# Mutating an antibody Fv against a Trm112 family protein

The surface covered on this bacterial Trm112 family protein joined its N-terminal helix to a loop from much later in the chain, forming a hydrophobic patch edged with mostly acidic residues.

Target: MIDKELLEILACPETKEPVHLAEQSLVDELNARIERGEVLNRGGEKVEKTMDGGLVREDRAFLYRIEEDIPIMLIDEAVPLKDLGLQETDATSQ

Starting Fv: VH: QVQLVQSGAEVKKPGSSVKVSCKASGGSFIGGVDLFSWVRQAPGQGLEWMGGIVVLFDITNYAQKFQGRVTITADESTSTAYMELSSLRSEDTAVYYCARLTFTSYAEVWGQGTTVTVSS VL: DIQMTQSPSSVSTSVGDRVTITCRASQDIEDRLAWYQQKPGKAPKLLIYDASKLASGVPSRFSGSGSGTDFTLTISTLQPEDFATYYCQQASVRPATFGGGTKVDIK

Computed backbone of the complex, before any changes:
């Protein structure tokens, strides 16, 4: 489990915008798409390993994957959520 | 896989400053973020945390005992962290360790230590 | 700051003995506790993290337990290489703080 105080200071490595833990439903959806080979990172590479969690940028444009308590805070490793139709919050989901 | 190599032993006079380096080698940044802590140990005594740095964000924190005397910096391009302790006293004689932290804040990798002796 | 009280400060013991070291935090730290082993002239080595999880390569004779404020390191069957000083450290709240250490010496 990532240190709670560290979570409060992590930010987007590109823009320094705040990041927040992803909801489990988003993690589950992305993992399902990863298993189907449907997810590319910003570097254009296929994401091949499912994630244990994620850090979503405040504008919800990008997610940084967490694998075994390691946040992968590399710009090219970010998952673009807009391209997957996951940037917007569904009004019926809670 | 990651190794931390510290600068050599120093002998200092009271009132002077010391700057110790800690270079990470043999691996890359875990997840693009480096976390370093500095811990000291006086002869025959226990471990005392001094401060730490989150390199990518240049965020430092210091133990209250050292606030105002310690400065921790890092050079991301050389994978090197630094600790500078000013206004040295005889009680600052110790071995100074750097450590790289996991993201759960445990010191998984330690430098070999740097002996600093403060004597008149 | 969180105070970490470690006991005993030293223990004289023999190879094959069971050794128990305790650590108490001045406030609830959940399971956010590590144990380190340090031999003379060497840097500390991580043994246990998150109160009970063994670090890589650590023998199973080492175990950790506890949560909240009271924690225990146990060496079930002491080996010659286990004579060292042991430190606990909390990782719940900055600044990180260490216990005073427990020296395990040959009887």
């Amino acid at each position: 489990m990532i240190d709670k105080e560290l979570l409060e200071i992590l930010a987007c490595p590109e823009t320094k915008e705040p990041v927040h833990l992803a909801e489990q439903s988003l993690v589950d959806e992305l993992n399902a798409r990863i298993e189907r080979g449907e997810v590319l990172n910003r570097g254009g590479e296929k994401v091949e390993k499912t994630m244990d969690g994620g850090l979503v940028r405040e504008d919800r444009a990008f997610l940084y994957r967490i694998e075994e308590d390691i946040p992968i805070m590399l710009i090219d490793e970010a998952v673009p959520l807009k391209d997957l139709g996951l940037q917007e919050t569904d009004a019926t989901s809670q | 896989q990651v190794q931390l190599v510290q600068s050599g032993a120093e002998v200092k006079k009271p009132g002077s400053s010391v700057k110790v380096s800690c270079k990470a080698s043999g691996g890359s940044f875990i997840g693009g973020v480096d976390l370093f802590s500095w811990v000291r140990q006086a002869p025959g005594q226990g471990l005392e945390w001094m401060g730490g740095i989150v390199v990518l964000f240049d965020i430092t924190n210091y133990a209250q005992k050292f606030q105002g005397r310690v400065t921790i910096t890092a050079d991301e391009s050389t994978s090197t962290a630094y600790m500078e302790l000013s206004s040295l006293r005889s009680e600052d004689t110790a071995v100074y360790y750097c450590a790289r932290l996991t993201f759960t804040s445990y010191a998984e990798v330690w430098g070999q230590g740097t002996t600093v002796t403060v004597s008149s | 700051d969180i105070q970490m009280t470690q006991s005993p400060s030293s223990v004289s013991t023999s190879v094959g003995d069971r050794v128990t070291i305790t650590c108490r935090a001045s406030q609830d730290i959940e399971d956010r506790l590590a144990w380190y082993q340090q031999k003379p002239g060497k840097a500390p080595k991580l043994l246990i993290y998150d109160a009970s999880k063994l670090a890589s390569g650590v023998p199973s004779r080492f175990s950790g337990s506890g949560s909240g404020t009271d924690f225990t390191l146990t060496i079930s069957t002491l080996q010659p290489e286990d004579f060292a000083t042991y430190y606990c450290q909390q990782a719940s709240v900055r600044p990180a703080t260490f216990g005073g250490g427990t020296k395990v010496d040959i009887k």

All structures were computed, and each verdict on binding is a prediction from the modelled interface, not a measurement. HC and LC mark the binder's heavy and light chains, each numbered sequentially; unprefixed residues belong to the target.

Initially, HC L35, HC I59 and HC F57 covered L6, I9 and L10, respectively, while HC F103 reached both the N-terminal segment and the loop. Each trial was built on and compared with the best design so far, the reference.

## Trial 1: LC R94K

LC R94K left predicted binding essentially unaffected. The CDR-L3 arginine had formed salt bridges with D3 and E5. Lysine kept only the one to E5, but LC R32 picked up D3, which may have compensated. The reference kept arginine.

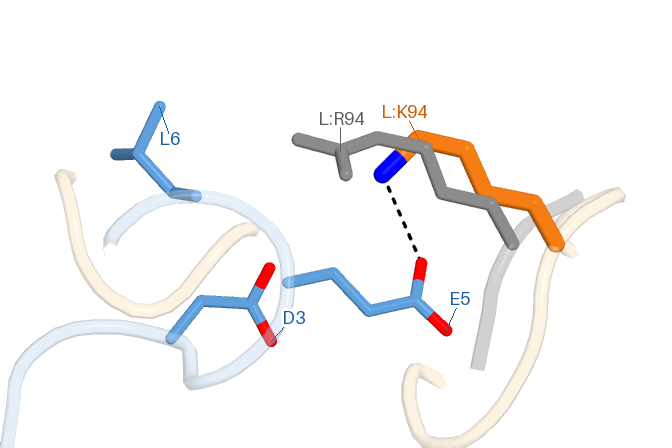
LC R94K beside target D3, E5 and L6, with the old side chain gray, the new one orange and the target's residues blue. Dashes in these pictures mark polar contacts in a single prediction; the text goes by what most predictions agree on, which may be fewer bonds.

## Trial 2: HC F103S + HC S105L

With HC F103S + HC S105L in place, the target was predicted to be engaged less well than by the reference. In CDR-H3, the phenylalanine had rested against I2, L6, I70 and P71, and the serine had hydrogen-bonded to D3, which a leucine side chain cannot do. The variant could not be placed reliably and was dropped, with neither mutation isolated as the cause.

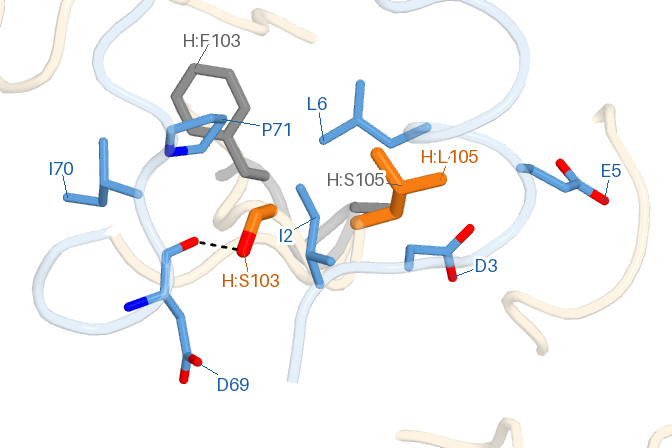
HC F103S + HC S105L near target I2, D3, L6, I70 and P71.

## Trial 3: HC G32R + HC D34F

Carrying HC G32R + HC D34F, the Fv was predicted to bind more strongly and became the reference. These CDR-H1 positions had contributed little contact. Now arginine lay against I70 and I72, and phenylalanine against I70.

The pose shifted too. HC V33 traded M73 for packing and a backbone hydrogen bond with P71, and HC V54 reached L6, while HC F57 lost A11 and HC F103 lost I70. Covering the loop's isoleucines plausibly helped, as might removing a carboxylate near an acidic surface, but the credit belongs to the pair.

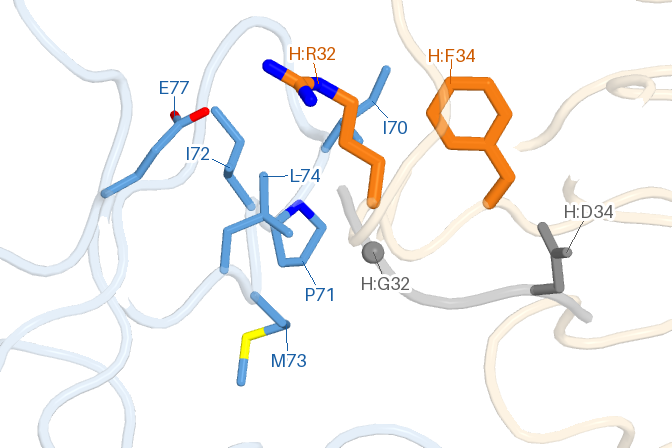
HC G32R + HC D34F beside target I70, P71, I72, M73 and L74.

## Trial 4: HC T104E

As for HC T104E, computed binding hardly moved. The CDR-H3 threonine had touched M1 and I2. Glutamate kept only M1, while HC F103 gained a backbone hydrogen bond to D69. The exchange seemed even, and threonine stayed.

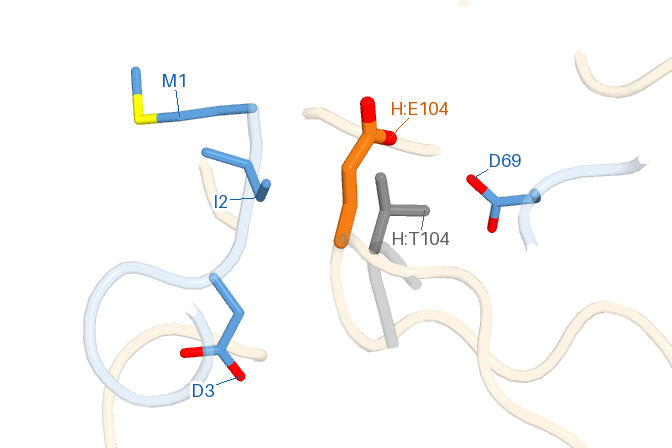
HC T104E with target M1, I2, D3 and D69.

## Trial 5: HC F103S

With HC F103S alone, modelled engagement was better, and the mutation was carried forward. The ring had contacted I2, L6, L10, I66 and P71. Serine retained I2, P71 and the main-chain hydrogen bond with D69, added a main-chain bond with D3, and offered its hydroxyl to the D69 backbone.

Nearby, HC T102 settled on I70, HC T104 on D69 and HC V54 on I9, although HC L35 left L6 and HC T104 left I2. Hydrogen bonding and a closer fit apparently outweighed the lost hydrophobic contact. This cast suspicion on HC S105L in trial 2, though the background differed.

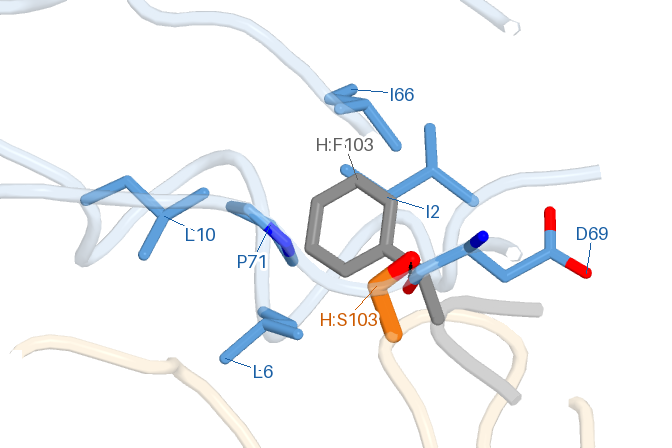
HC F103S among target I2, L6, L10, I66, D69 and P71.

## Trial 6: LC S92D

Carrying LC S92D, the Fv was expected to bind much like the reference. Serine and aspartate alike only grazed E5 from CDR-L3, so the added charge probably lay too far out to matter. Serine remained.

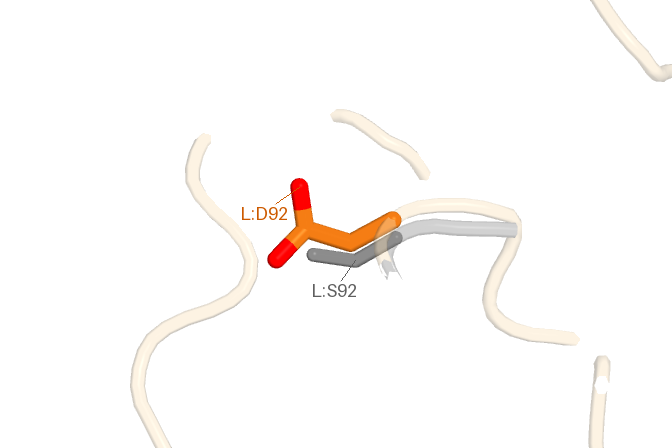
LC S92D, with no target residue near enough to draw.

## Trial 7: HC G31L

Predicted binding suffered badly with HC G31L. The CDR-H1 glycine had made a main-chain hydrogen bond with M73, and the leucine variant had no dependable pose. That close approach may leave no room for a side chain, or need backbone angles that favor glycine.

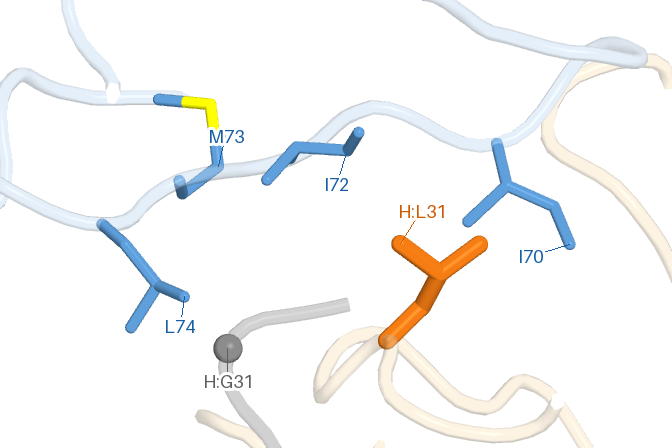
HC G31L laid onto the earlier design's pose, beside target I70, I72, M73 and L74.

## Trial 8: LC S92N

With LC S92N in place, predicted engagement fell below the reference's. The glancing contact with E5 disappeared, but so did a presumably unfavorable approach of HC E108 to D69. Since aspartate had been tolerated here, the contacts did not explain the loss.

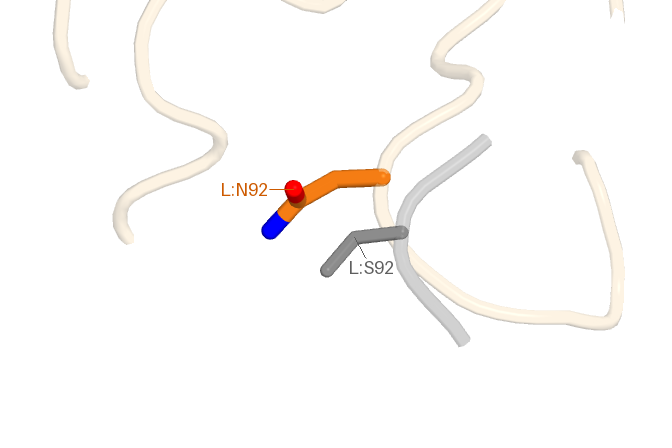
LC S92N, with no target residue within drawing distance.

## Trial 9: LC E30H + LC R32Y

Carrying LC E30H + LC R32Y, the Fv was predicted to be a far weaker binder. In CDR-L1, the glutamate had formed a salt bridge with K4, and the arginine a hydrogen bond to the M1 backbone. Neither replacement held a lasting contact. CDR-H3 also rearranged, with HC T102 losing I70 and HC S103 losing P71. The original pair probably helped anchor the target's N-terminus.

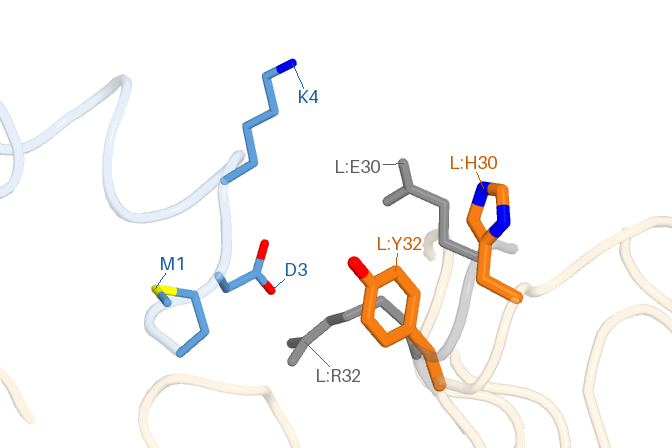
LC E30H + LC R32Y near target M1, D3 and K4.

## Trial 10: HC T102E

In the case of HC T102E, computed binding dropped sharply. The CDR-H3 threonine had nestled against D69 and I70. No trustworthy pose emerged for glutamate, but a longer, negative side chain beside D69 would invite both crowding and repulsion.

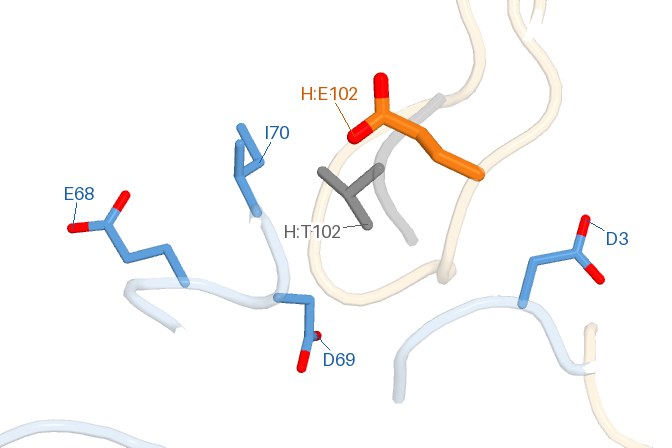
HC T102E with target D3, E68, D69 and I70.

## Trial 11: HC V33N + HC S103Y

With HC V33N + HC S103Y, the target was engaged far worse in the prediction. The valine had sat among L6, L10, P71 and M73, and the serine had bonded to the backbones of D3 and D69. Asparagine put a polar group in a greasy site, and tyrosine restored bulk where serine had outdone phenylalanine. Either could have hurt, and the pose was too uncertain to say more.

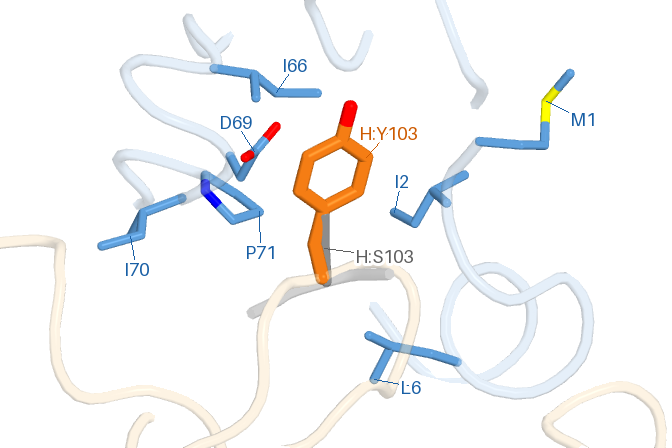
HC S103Y near target I2, L6, D69 and P71.

## Trial 12: HC V33D

Carrying HC V33D, the Fv was expected to bind far more weakly. Aspartate kept neither the valine's hydrophobic contacts nor its backbone hydrogen bond with P71. HC F34 moved onto L10 and P71, and HC L35 onto L6, while HC R32 lost I72 and HC T102 lost I70. The cost of burying a charge likely forced this rearrangement.

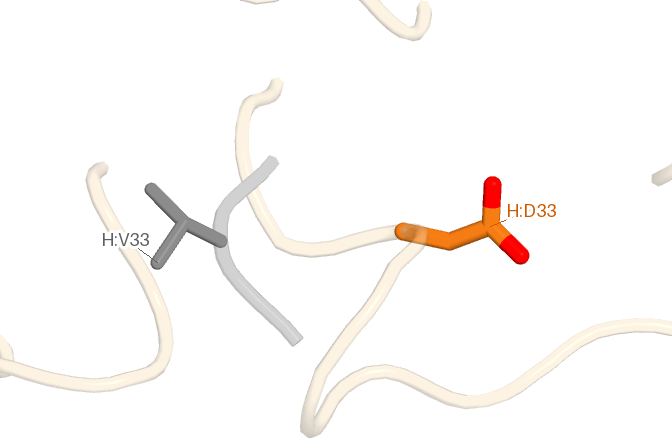
HC V33D, with the old binder laid onto the new pose and no target residue close enough to draw.

## Trial 13: HC V33P

For HC V33P, modelled binding suffered severely, and no reliable pose was found. Proline is nonpolar, but it restricts the backbone and lacks an amide hydrogen, so it may have broken the valine's main-chain pairing with P71. Hydrophobicity alone seemed insufficient here.

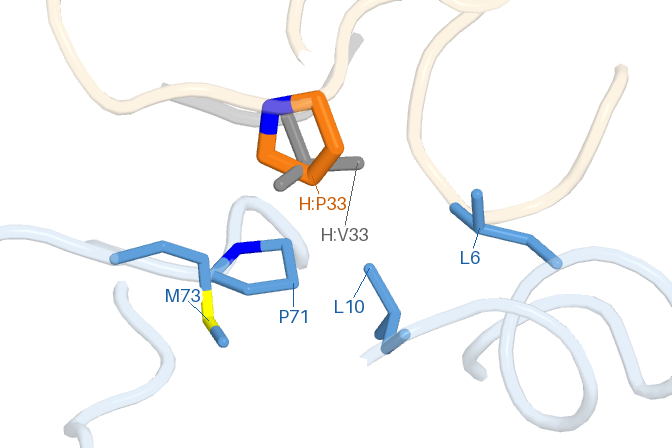
HC V33P among target L6, L10, P71 and M73.

## Trial 14: LC E30V + LC V93A

With LC E30V + LC V93A in place, predicted engagement was much poorer. The salt bridge to K4 vanished, as did the faint contact of LC V93 with E5, and HC T102 came away from D69 and I70. As in trial 9, a large decline accompanied loss of the K4 bridge, although LC E30 was never mutated alone.

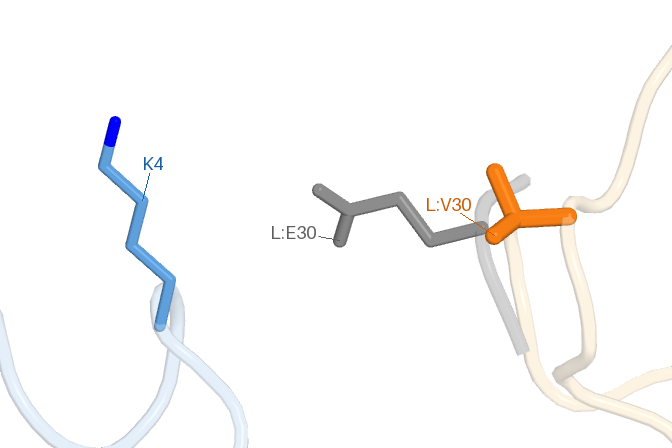
LC E30V beside target K4.

## Trial 15: HC R32G + HC R100P

Carrying HC R32G + HC R100P, the Fv was computed to be a much weaker binder and could not be positioned with confidence. Glycine removed the side chain covering I70 and I72. HC R100 had only brushed I70, but proline could have distorted CDR-H3. The two effects could not be separated.

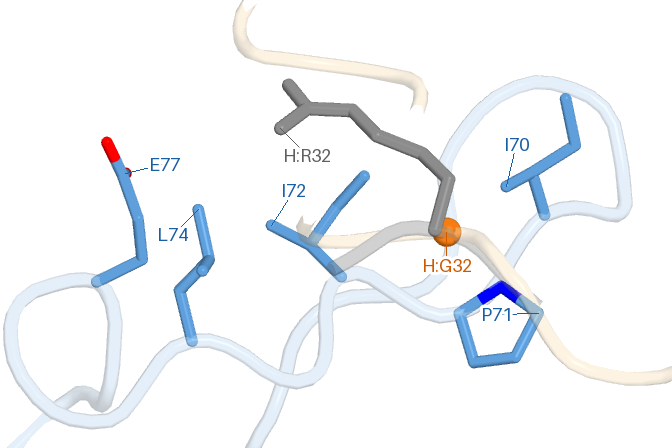
HC R32G near target I70, P71, I72, L74 and E77.

## Trial 16: HC F57Y

With HC F57Y, predicted binding improved, and the mutation was kept. Both rings lay against L10 from CDR-H2. A hydroxyl might suit a partly exposed position, but no new contact accounted for the gain.

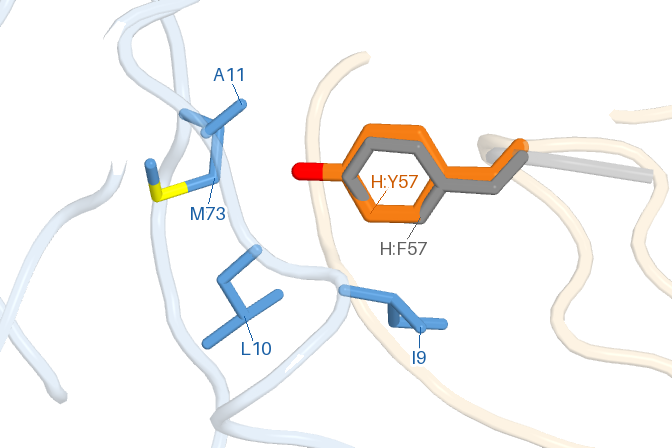
HC F57Y with target I9, L10, A11 and M73.

## HC G32R + HC D34F + HC F57Y + HC F103S

The best design combined these mutations. It was predicted to bind far better than the starting Fv, with a confidently modelled interface.

Final Fv: VH: QVQLVQSGAEVKKPGSSVKVSCKASGGSFIGRVFLFSWVRQAPGQGLEWMGGIVVLYDITNYAQKFQGRVTITADESTSTAYMELSSLRSEDTAVYYCARLTSTSYAEVWGQGTTVTVSS VL: DIQMTQSPSSVSTSVGDRVTITCRASQDIEDRLAWYQQKPGKAPKLLIYDASKLASGVPSRFSGSGSGTDFTLTISTLQPEDFATYYCQQASVRPATFGGGTKVDIK

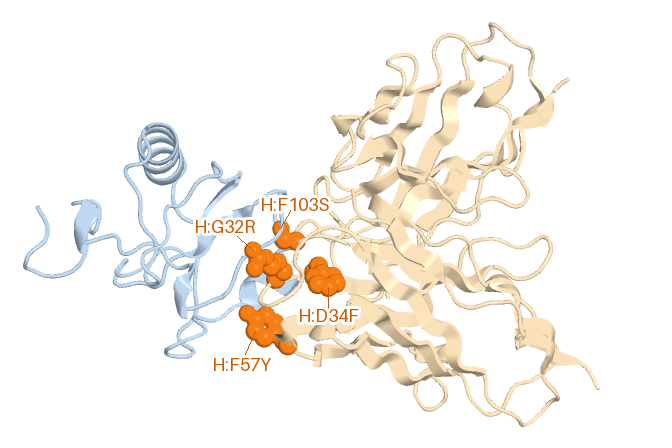
The final complex, with the target pale blue, the binder pale orange and side chains that differ from the start as orange spheres.

## What the target wants from a binder

The predictions favored hydrophobic cover secured by backbone hydrogen bonds. In CDR-H1, that meant glycine at HC 31 against M73, valine at HC 33 against L6, L10 and P71, and the large HC R32 and HC F34, introduced together, with the arginine over I70 and I72. CDR-H2 supplied aliphatic contacts to L6, I9 and M73, and tyrosine was preferred at HC 57 over L10.

In CDR-H3, the models favored small hydroxyl-bearing residues from HC 102 to HC 105, near D3 and D69, although HC 104 tolerated glutamate. At the rim, they favored keeping LC E30 opposite K4, LC R32 on the M1 backbone and a positive charge at LC 94 facing E5.

They argued against bulk at HC 31 or HC 103, charge or proline at HC 33, an acid at HC 102, asparagine at LC 92, and stripping away the light chain's polar hold on the target's N-terminus.